# Fitting an antibody to the helices of CHCHD7

The antibody Fv studied here covers a largely helical surface of human CHCHD7 (coiled-coil-helix-coiled-coil-helix domain-containing protein 7), along with a short loop between helices. Nothing below rests on measurement: structures and outcomes alike are predictions.

Target sequence: MPSVTQRLRDPDINPCLSESDASTRCLDENNYDRERCSTYFLRYKNCRRFWNSIVMQRRKNGVKPFMPTAAERDEILRAVGNMPY

Starting antibody: VH: EVQLVESGAEVKKPGSSVKVSCKASGGTFEDYAISWVRQAPGQGPEWMGGIIPIFGTAKYAPKFQGRVTITADDFAGTVYMELSSLRSEDTAMYYCAREDWSKWYYMDVWGKGTTVTVSS VL: QSVLTQPPSVSAAPGQKVTISCSGSSSNIGNHYVSWYQQLPGTAPKLLIYDNNKRPSGIPDRFSGSKSGTSATLGITGLQTGDEANYYCGTWDRSLSAGVVFGGGTKLTVL

Here is the predicted structure of the unmutated complex.
Amino acid sequence: MPSVTQRLRDPDINPCLSESDASTRCLDENNYDRERCSTYFLRYKNCRRFWNSIVMQRRKNGVKPFMPTAAERDEILRAVGNMPY
Amino acid sequence: EVQLVESGAEVKKPGSSVKVSCKASGGTFEDYAISWVRQAPGQGPEWMGGIIPIFGTAKYAPKFQGRVTITADDFAGTVYMELSSLRSEDTAMYYCAREDWSKWYYMDVWGKGTTVTVSS
Amino acid sequence: QSVLTQPPSVSAAPGQKVTISCSGSSSNIGNHYVSWYQQLPGTAPKLLIYDNNKRPSGIPDRFSGSKSGTSATLGITGLQTGDEANYYCGTWDRSLSAGVVFGGGTKLTVL
């Protein structure tokens, strides 16, 4: 297993771990041919964009913690209705 | 403008190990992949491997598998390459190079390089 | 030694044009995008062409790239003495030794 930074495995810093793991699995299964994994990369990027926009909103409004907790993230996704990524 | 800075030049004895660091000025590696490329005197570049920190995964060139380890330290904002069981053939300039992990393998920013010399 | 084959040297006069070839196989150039790097004496390589034929910002349009089958070509027009450098092609190779591969390099001399 290659080295992994601990901050990026903390879901309260990076809530897109499932999408990250899917991207890693795709790379492992395709001998690191990035071309074959572009759909997984896009899904991860969209996930990061979504949560970063939420963090920006919460910073502007003074809501802490800026990255929503696990319970708050579940509530936000429920409120959106469709998976935004 | 992003610049990559490798750690300083090293002189090593055969059989030892070397660990070279790579740090980006004004940023982190969260959004990028880092490759390590070496170039022996008078030779072309040789890819050793790379890491995608956000996916926690590294790929090594088969020639270096078992001797090279590439890691990232999120708190230090630094990527490391460690090459073990050094031989005189490992004398080379070592570069870190940045790439967009979501695209084809091409290296858009290169460090200035650091020399590793292996001699008795 | 090199998976990708380049001529060891090319030369031409200032103002002229040259091409530098890079020959590979279906496991590399044939199915993957090619990049080109310029290495001036005593410096690190610099990206010159990516995705076969695209130029990064700051690279003049007298540098061009193309790919046909399992071969890639770097074209340089309006040669200047500052173009004297080594030029390397690079791409992904998906064979059993999967990874990034580079050509052995071409030394361009401007006479």
């Amino acid at each position: 297993m290659p080295s992994v930074t601990q901050r990026l495995r903390d879901p309260d810093i990076n809530p897109c771990l499932s999408e990250s793991d899917a991207s890693t699995r795709c790379l492992d299964e395709n001998n690191y041919d990035r071309e074959r994994c572009s759909t997984y990369f896009l899904r991860y990027k969209n996930c990061r964009r979504f949560w970063n926009s939420i963090v920006m909103q919460r910073r502007k409004n003074g809501v802490k913690p800026f990255m929503p907790t696990a319970a708050e993230r579940d509530e936000i996704l429920r409120a959106v209705g469709n998976m935004p990524y | 403008e992003v610049q990559l800075v490798e750690s300083g030049a090293e002189v090593k004895k055969p059989g030892s190990s070397v660990k070279v660091s790579c740090k980006a000025s004004g940023g982190t590696f969260e959004d990028y992949a880092i490759s390590w490329v070496r170039q022996a005197p008078g030779q072309g570049p040789e890819w050793m491997g790379g890491i995608i920190p956000i996916f926690g995964t590294a790929k090594y060139a088969p020639k270096f598998q078992g001797r090279v380890t590439i890691t990232a330290d999120d708190f230090a904002g630094t990527v490391y390459m460690e090459l073990s069981s050094l031989r005189s053939e490992d004398t080379a300039m070592y570069y870190c190079a940045r790439e967009d992990w979501s695209k084809w393998y091409y290296m858009d920013v290169w460090g200035k390089g650091t020399t590793v010399t292996v001699s008795s | 030694q090199s998976v990708l084959t380049q001529p060891p040297s090319v030369s031409a006069a200032p103002g002229q044009k040259v091409t530098i070839s890079c020959s590979g196989s279906s496991s590399n150039i044939g199915n993957h995008y090619v990049s080109w790097y310029q290495q001036l004496p005593g410096t690190a390589p610099k990206l010159l062409i990516y995705d076969n034929n695209k130029r990064p910002s700051g690279i003049p349009d007298r540098f061009s790239g193309s790919k046909s089958g399992t071969s890639a070509t770097l074209g340089i027009t309006g040669l200047q003495t500052g173009d004297e450098a080594n030029y390397y092609c690079g791409t992904w190779d998906r064979s059993l030794s999967a990874g990034v591969v580079f050509g052995g390099g071409t030394k361009l001399t401007v006479l």

Numbering runs sequentially along each chain and follows no antibody scheme. Antibody residues are marked heavy or light, and all others belong to the target. Each variant makes one or more swaps in the template, the best design so far.

At the start, CDR-H2 lies against the target's helices and Tyr32, while CDR-H3 surrounds Arg34 and reaches Glu35, Phe41, Tyr44 and Lys45.

## Around target Tyr32, Arg34 and Glu35

Q: Suppose heavy Thr57Lys is introduced. What happens to binding?

A: Predicted binding stays put, and the template is unchanged. In CDR-H2, threonine hydrogen-bonds to Tyr32 and rests against it. The longer, positive lysine still touches Tyr32, reaches Thr24 and forms a salt bridge with Asp28, but gives up the hydrogen bond. The gains and the loss may roughly cancel.

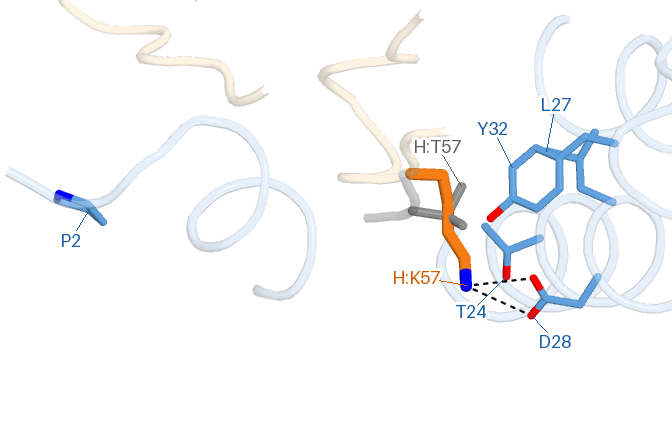
Heavy Thr57Lys beside target Thr24, Asp28 and Tyr32, with the old side chain gray, the new one orange and target residues blue. These views use one predicted model apiece and draw its polar contacts as dashes; some don't hold up in repeat predictions, and the text doesn't count them.

Q: If you tried heavy Asp31Ser/Glu99Asp with light Asn31Ser, what would you anticipate?

A: Essentially no predicted change, so the swaps are not kept. At heavy 99 in CDR-H3, the shorter acid preserves the salt bridge to Arg34. Heavy 31 in CDR-H1 has no lasting target contact with either side chain, and light 31 in CDR-L1 only grazes Glu35 before and after.

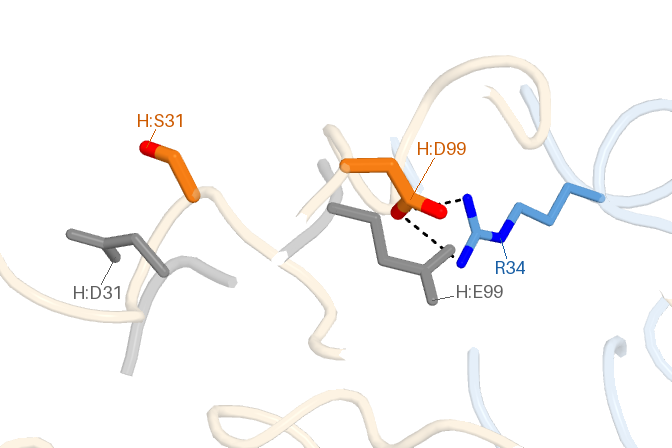
Heavy Glu99Asp and heavy Asp31Ser, with target Arg34.

Q: Compare heavy Trp104Lys with the template: which binds more tightly?

A: Neither; they look equivalent in the model, and the template stays. At this CDR-H3 position, lysine lies against Glu35 as tryptophan does, forming no salt bridge despite its charge. Light Tyr33 picks up contacts with Glu35, while heavy Tyr105 loses its hydrogen bond to Arg34.

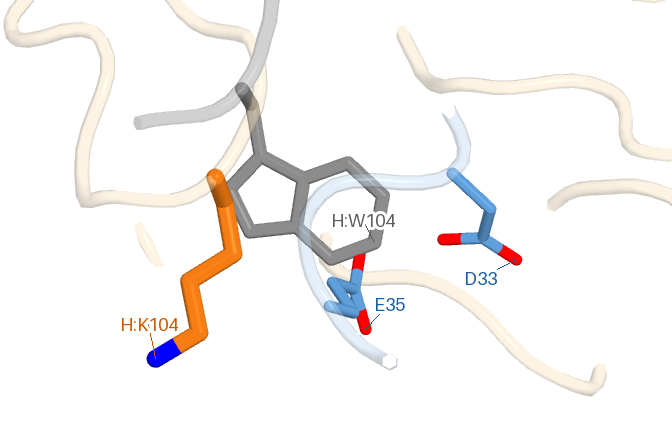
Heavy Trp104Lys beside target Asp33 and Glu35.

Q: Is the heavy Pro62Gln variant a weaker or stronger partner?

A: Apparently neither, by prediction, so it is set aside. This framework position makes no steady target contact as proline or glutamine. Contacts shift elsewhere, with heavy Ile52 meeting Tyr32 and heavy Phe75 leaving Arg7, to no evident net effect.

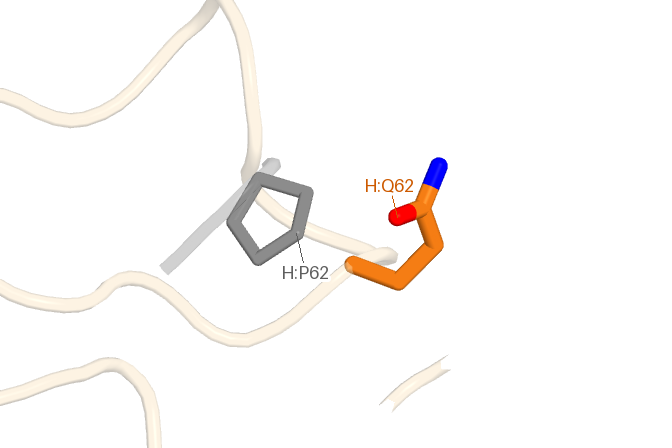
Heavy Pro62Gln, with no target residue near enough to draw.

Q: How does heavy Gly50Met/Thr57Lys/Pro62Gln alter the interaction?

A: The modelled interaction is enhanced, and this variant becomes the template. At heavy 50 in CDR-H2, methionine lays a hydrophobic side chain against Tyr32, where glycine offers no contact. Heavy Lys57 again touches Thr24 and Tyr32 and pairs with Asp28, while heavy Gln62 stays off the target. The latter two swaps are each neutral alone, which points toward the methionine, but it is not tested alone and the combination may be what matters.

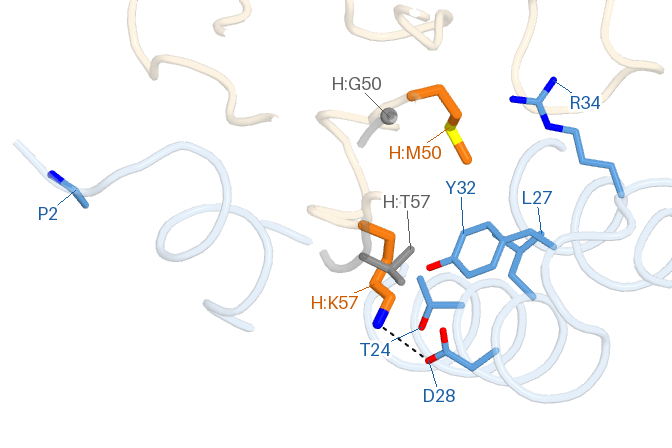
Heavy Gly50Met/Thr57Lys among target Thr24, Asp28, Tyr32 and Arg34.

## The target helix bearing Tyr44 and Arg48

Q: Should heavy Glu30Ser/Glu99Asp be considered a gain-of-binding variant?

A: No, the computed effect is neutral, and the template stands. Heavy Glu30 in CDR-H1 forms a salt bridge with Arg48, whereas serine merely brushes Val4. Heavy 99 also loses its bridge to Arg34 in this model. New backbone hydrogen bonds from heavy Pro53 and heavy Gly56 to Thr5 may compensate, or the two bridges may contribute little.

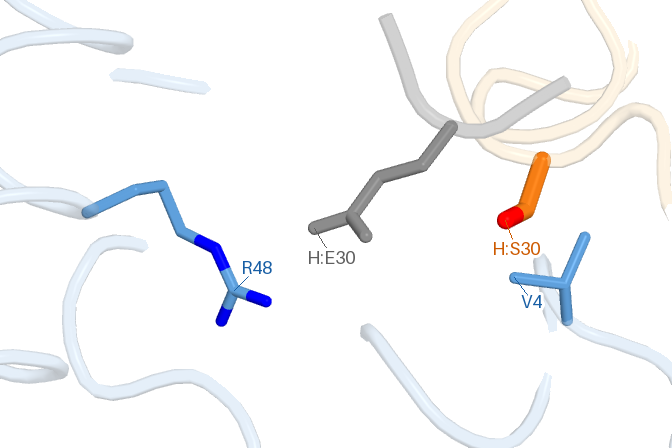
Heavy Glu30Ser with target Val4 and Arg48.

Q: Suppose heavy Ile54Phe/Trp101Glu goes in. What happens to binding?

A: Predicted binding decreases, and both swaps are dropped. In CDR-H2, heavy Ile54 touches Tyr44, and phenylalanine adds Leu8, Asn14 and Arg48. In CDR-H3, however, heavy Trp101 spreads across Phe41, Tyr44 and Lys45 and makes a backbone hydrogen bond to Arg34. Glutamate replaces all this with a backbone hydrogen bond to Lys45. Stripping a large ring from an aromatic patch is the likely cost, though neither swap is isolated.

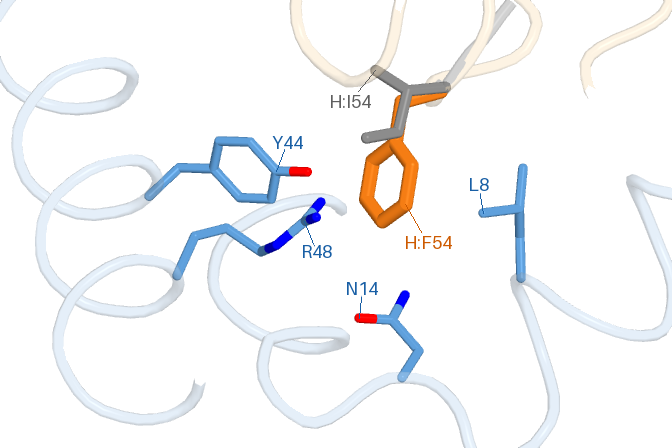
Heavy Ile54Phe among target Leu8, Asn14, Tyr44 and Arg48.

## The charged stretch from target Asp33 to Glu35

Q: What would you anticipate from heavy Trp104Tyr with light His32Asn?

A: A predicted improvement, and both swaps enter the template. Tyrosine keeps the packing against Glu35 and adds a hydrogen bond to it. In CDR-L1, light His32 hydrogen-bonds to Asp33. Asparagine lets go, and light Arg94 gains a salt bridge to that aspartate, plausibly a better match for its negative charge. Either swap, or both, could be responsible.

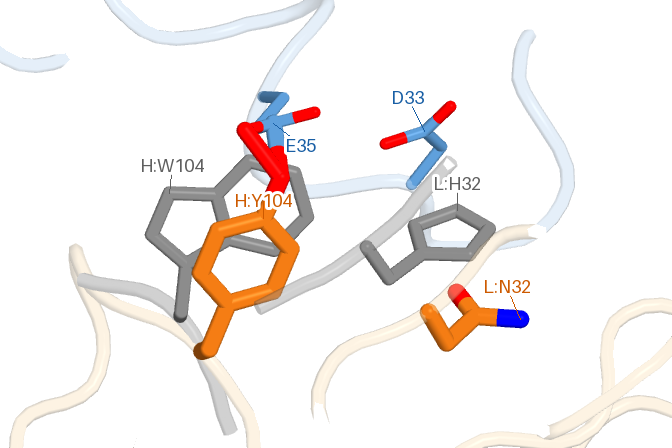
Heavy Trp104Tyr and light His32Asn beside target Asp33 and Glu35.

Q: Which binds more tightly, heavy Glu30Asn/Glu99Asp/Tyr104Phe or the template?

A: The template does, by prediction, and it is retained. Lacking a hydroxyl, heavy Phe104 rests on Glu35 without hydrogen-bonding to it. Heavy 30 loses a faint contact with Arg48, heavy 99 keeps its bridge to Arg34, and heavy Lys57 slips off Tyr32. This variant alone cannot show which change matters.

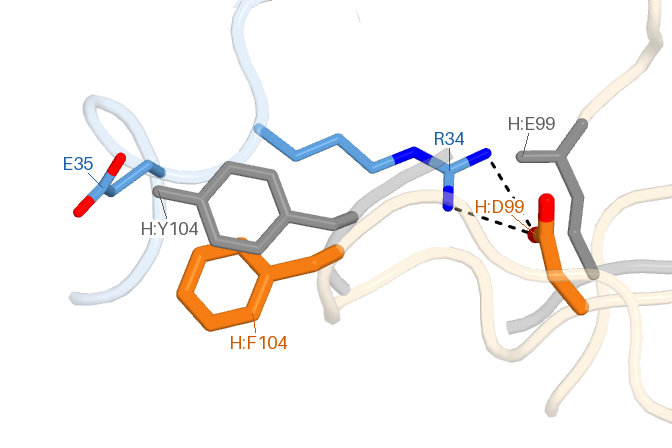
Heavy Glu99Asp/Tyr104Phe with target Arg34 and Glu35.

Q: Does heavy Tyr104Phe alone make a weaker or stronger partner?

A: Neither, the model suggests, so tyrosine stays. The hydrogen bond to Glu35 disappears while the packing persists. That bond therefore seems dispensable, and its loss alone does not account for the preceding decline.

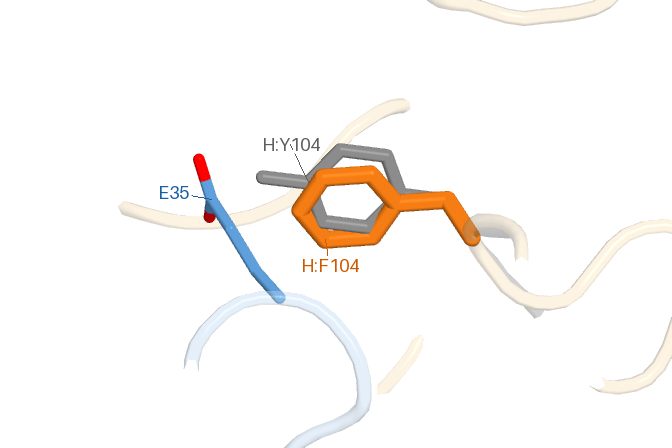
Heavy Tyr104Phe beside target Glu35.

Q: How does heavy Glu99Asp/Tyr104Trp with light Gly90Gln alter the interaction?

A: The computed interaction is diminished, and the variant is discarded. Both heavy positions keep their contacts with Arg34 and Glu35, and light 90 in CDR-L3 has no steady target contact either way. Yet CDR-H3 loosens: heavy Trp101 leaves Tyr44, heavy Ser102 leaves Phe41, and heavy Lys103 loses its backbone hydrogen bond to Arg34. Heavy Asp31 gains salt bridges to Lys45 and Arg49, apparently without making up the difference. Glutamine in a glycine's space may disturb the neighbouring loops, though this is an inference.

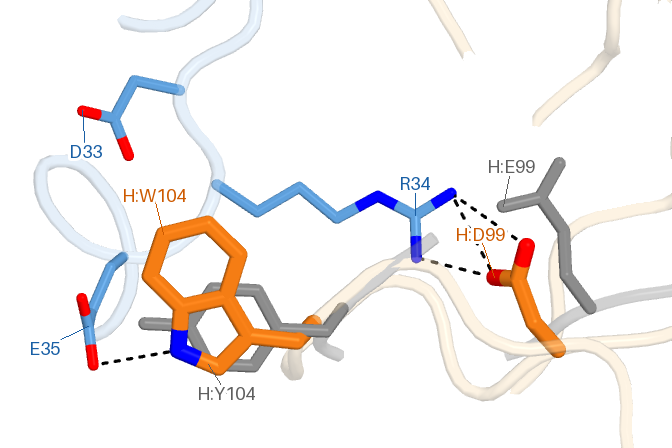
Heavy Glu99Asp/Tyr104Trp with target Asp33, Arg34 and Glu35.

Q: Does heavy Glu30Asn/Asp31Ser/Glu99Asp count as a gain-of-binding variant?

A: No, it is predicted to lose binding and is not kept. Heavy 30 gives up its glancing contact with Arg48, heavy 31 remains off the target, and heavy 99 still pairs with Arg34. Elsewhere, heavy Lys57 leaves Thr24 and heavy Asp74 gains a bridge to Arg7. These contacts do not readily explain the decline. Heavy Glu30Asn is a suspect, since both variants carrying it fare worse, although serine there is tolerated in an earlier template.

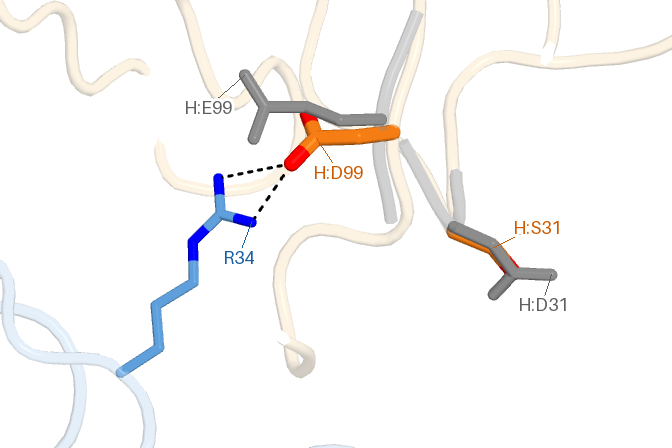
Heavy Asp31Ser/Glu99Asp, shown with target Arg34.

Q: Suppose heavy Glu99Asp/Tyr104Trp/Met107Phe is introduced. What happens to binding?

A: Predicted binding increases slightly, making this the template. Aspartate keeps the bridge to Arg34, and tryptophan, like tyrosine, both rests on Glu35 and hydrogen-bonds to it. Heavy 107, also in CDR-H3, has no steady target contact before or after, so the contacts leave the gain unexplained. Phenylalanine might support the loop from within.

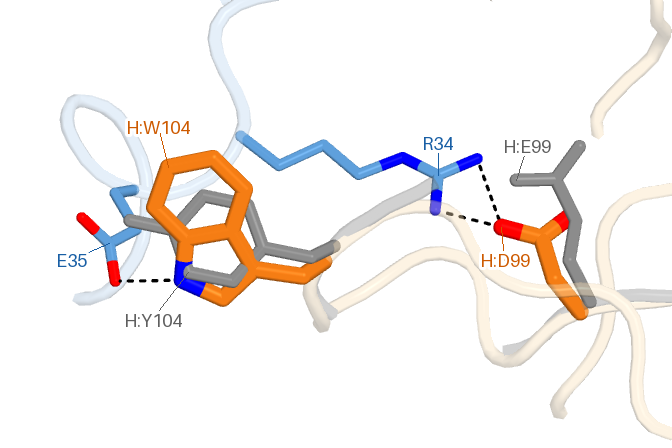
Heavy Glu99Asp/Tyr104Trp beside target Arg34 and Glu35.

## The target loop at Asn31 and Tyr32

Q: If you tried heavy Lys59Trp with light Ala98Arg, what would you anticipate?

A: A predicted decline, so the template holds. At heavy 59 in CDR-H2, tryptophan touches Tyr32 as lysine does, but nearby heavy Lys57 loses its packing against Thr24 and Tyr32. In CDR-L3, light Ala98 grazes Asn31, while arginine finds no steady partner. Added bulk may crowd this region, though the two swaps cannot be separated.

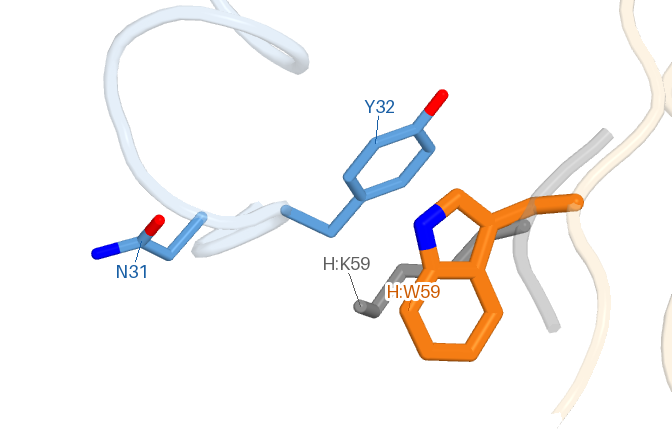
Heavy Lys59Trp beside target Asn31 and Tyr32.

## The whole interface

The best design carries heavy Gly50Met/Thr57Lys/Pro62Gln/Glu99Asp/Met107Phe and light His32Asn, with heavy 104 back at its original tryptophan. Its predicted binding is far better than that of the starting antibody, and its interface is modelled with confidence.

Final antibody: VH: EVQLVESGAEVKKPGSSVKVSCKASGGTFEDYAISWVRQAPGQGPEWMGMIIPIFGKAKYAQKFQGRVTITADDFAGTVYMELSSLRSEDTAMYYCARDDWSKWYYFDVWGKGTTVTVSS VL: QSVLTQPPSVSAAPGQKVTISCSGSSSNIGNNYVSWYQQLPGTAPKLLIYDNNKRPSGIPDRFSGSKSGTSATLGITGLQTGDEANYYCGTWDRSLSAGVVFGGGTKLTVL

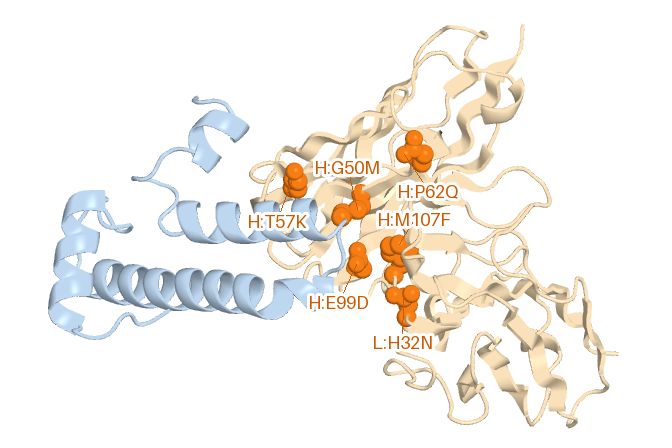
The whole final complex, with the target pale blue, the antibody pale orange and side chains that differ from the start as orange spheres.

The predictions favor a binder that encloses target Tyr32 with hydrophobic surface, here from heavy Met50, light Trp92 and the long side chains of heavy Lys57 and heavy Lys59. They also favor aromatic rings on the helices: heavy Phe55 against Ser20, Ser23, Thr24 and Tyr44, and heavy Trp101 across Phe41, Tyr44 and Lys45.

Target Arg34 is held by CDR-H3 backbone hydrogen bonds, heavy Tyr105 and an acid of either length at heavy 99. Positive side chains at heavy 57 and light 94 complement Asp28 and Asp33. Heavy 104 accepts several large side chains against Glu35, with no evident need for a hydrogen bond.

The predictions disfavor variants that put an acid at heavy 101, asparagine at heavy 30, or extra bulk at light 90 or at heavy 59 and light 98 together. Each of these cautions comes from swaps made in combination, so none is pinned on a single residue.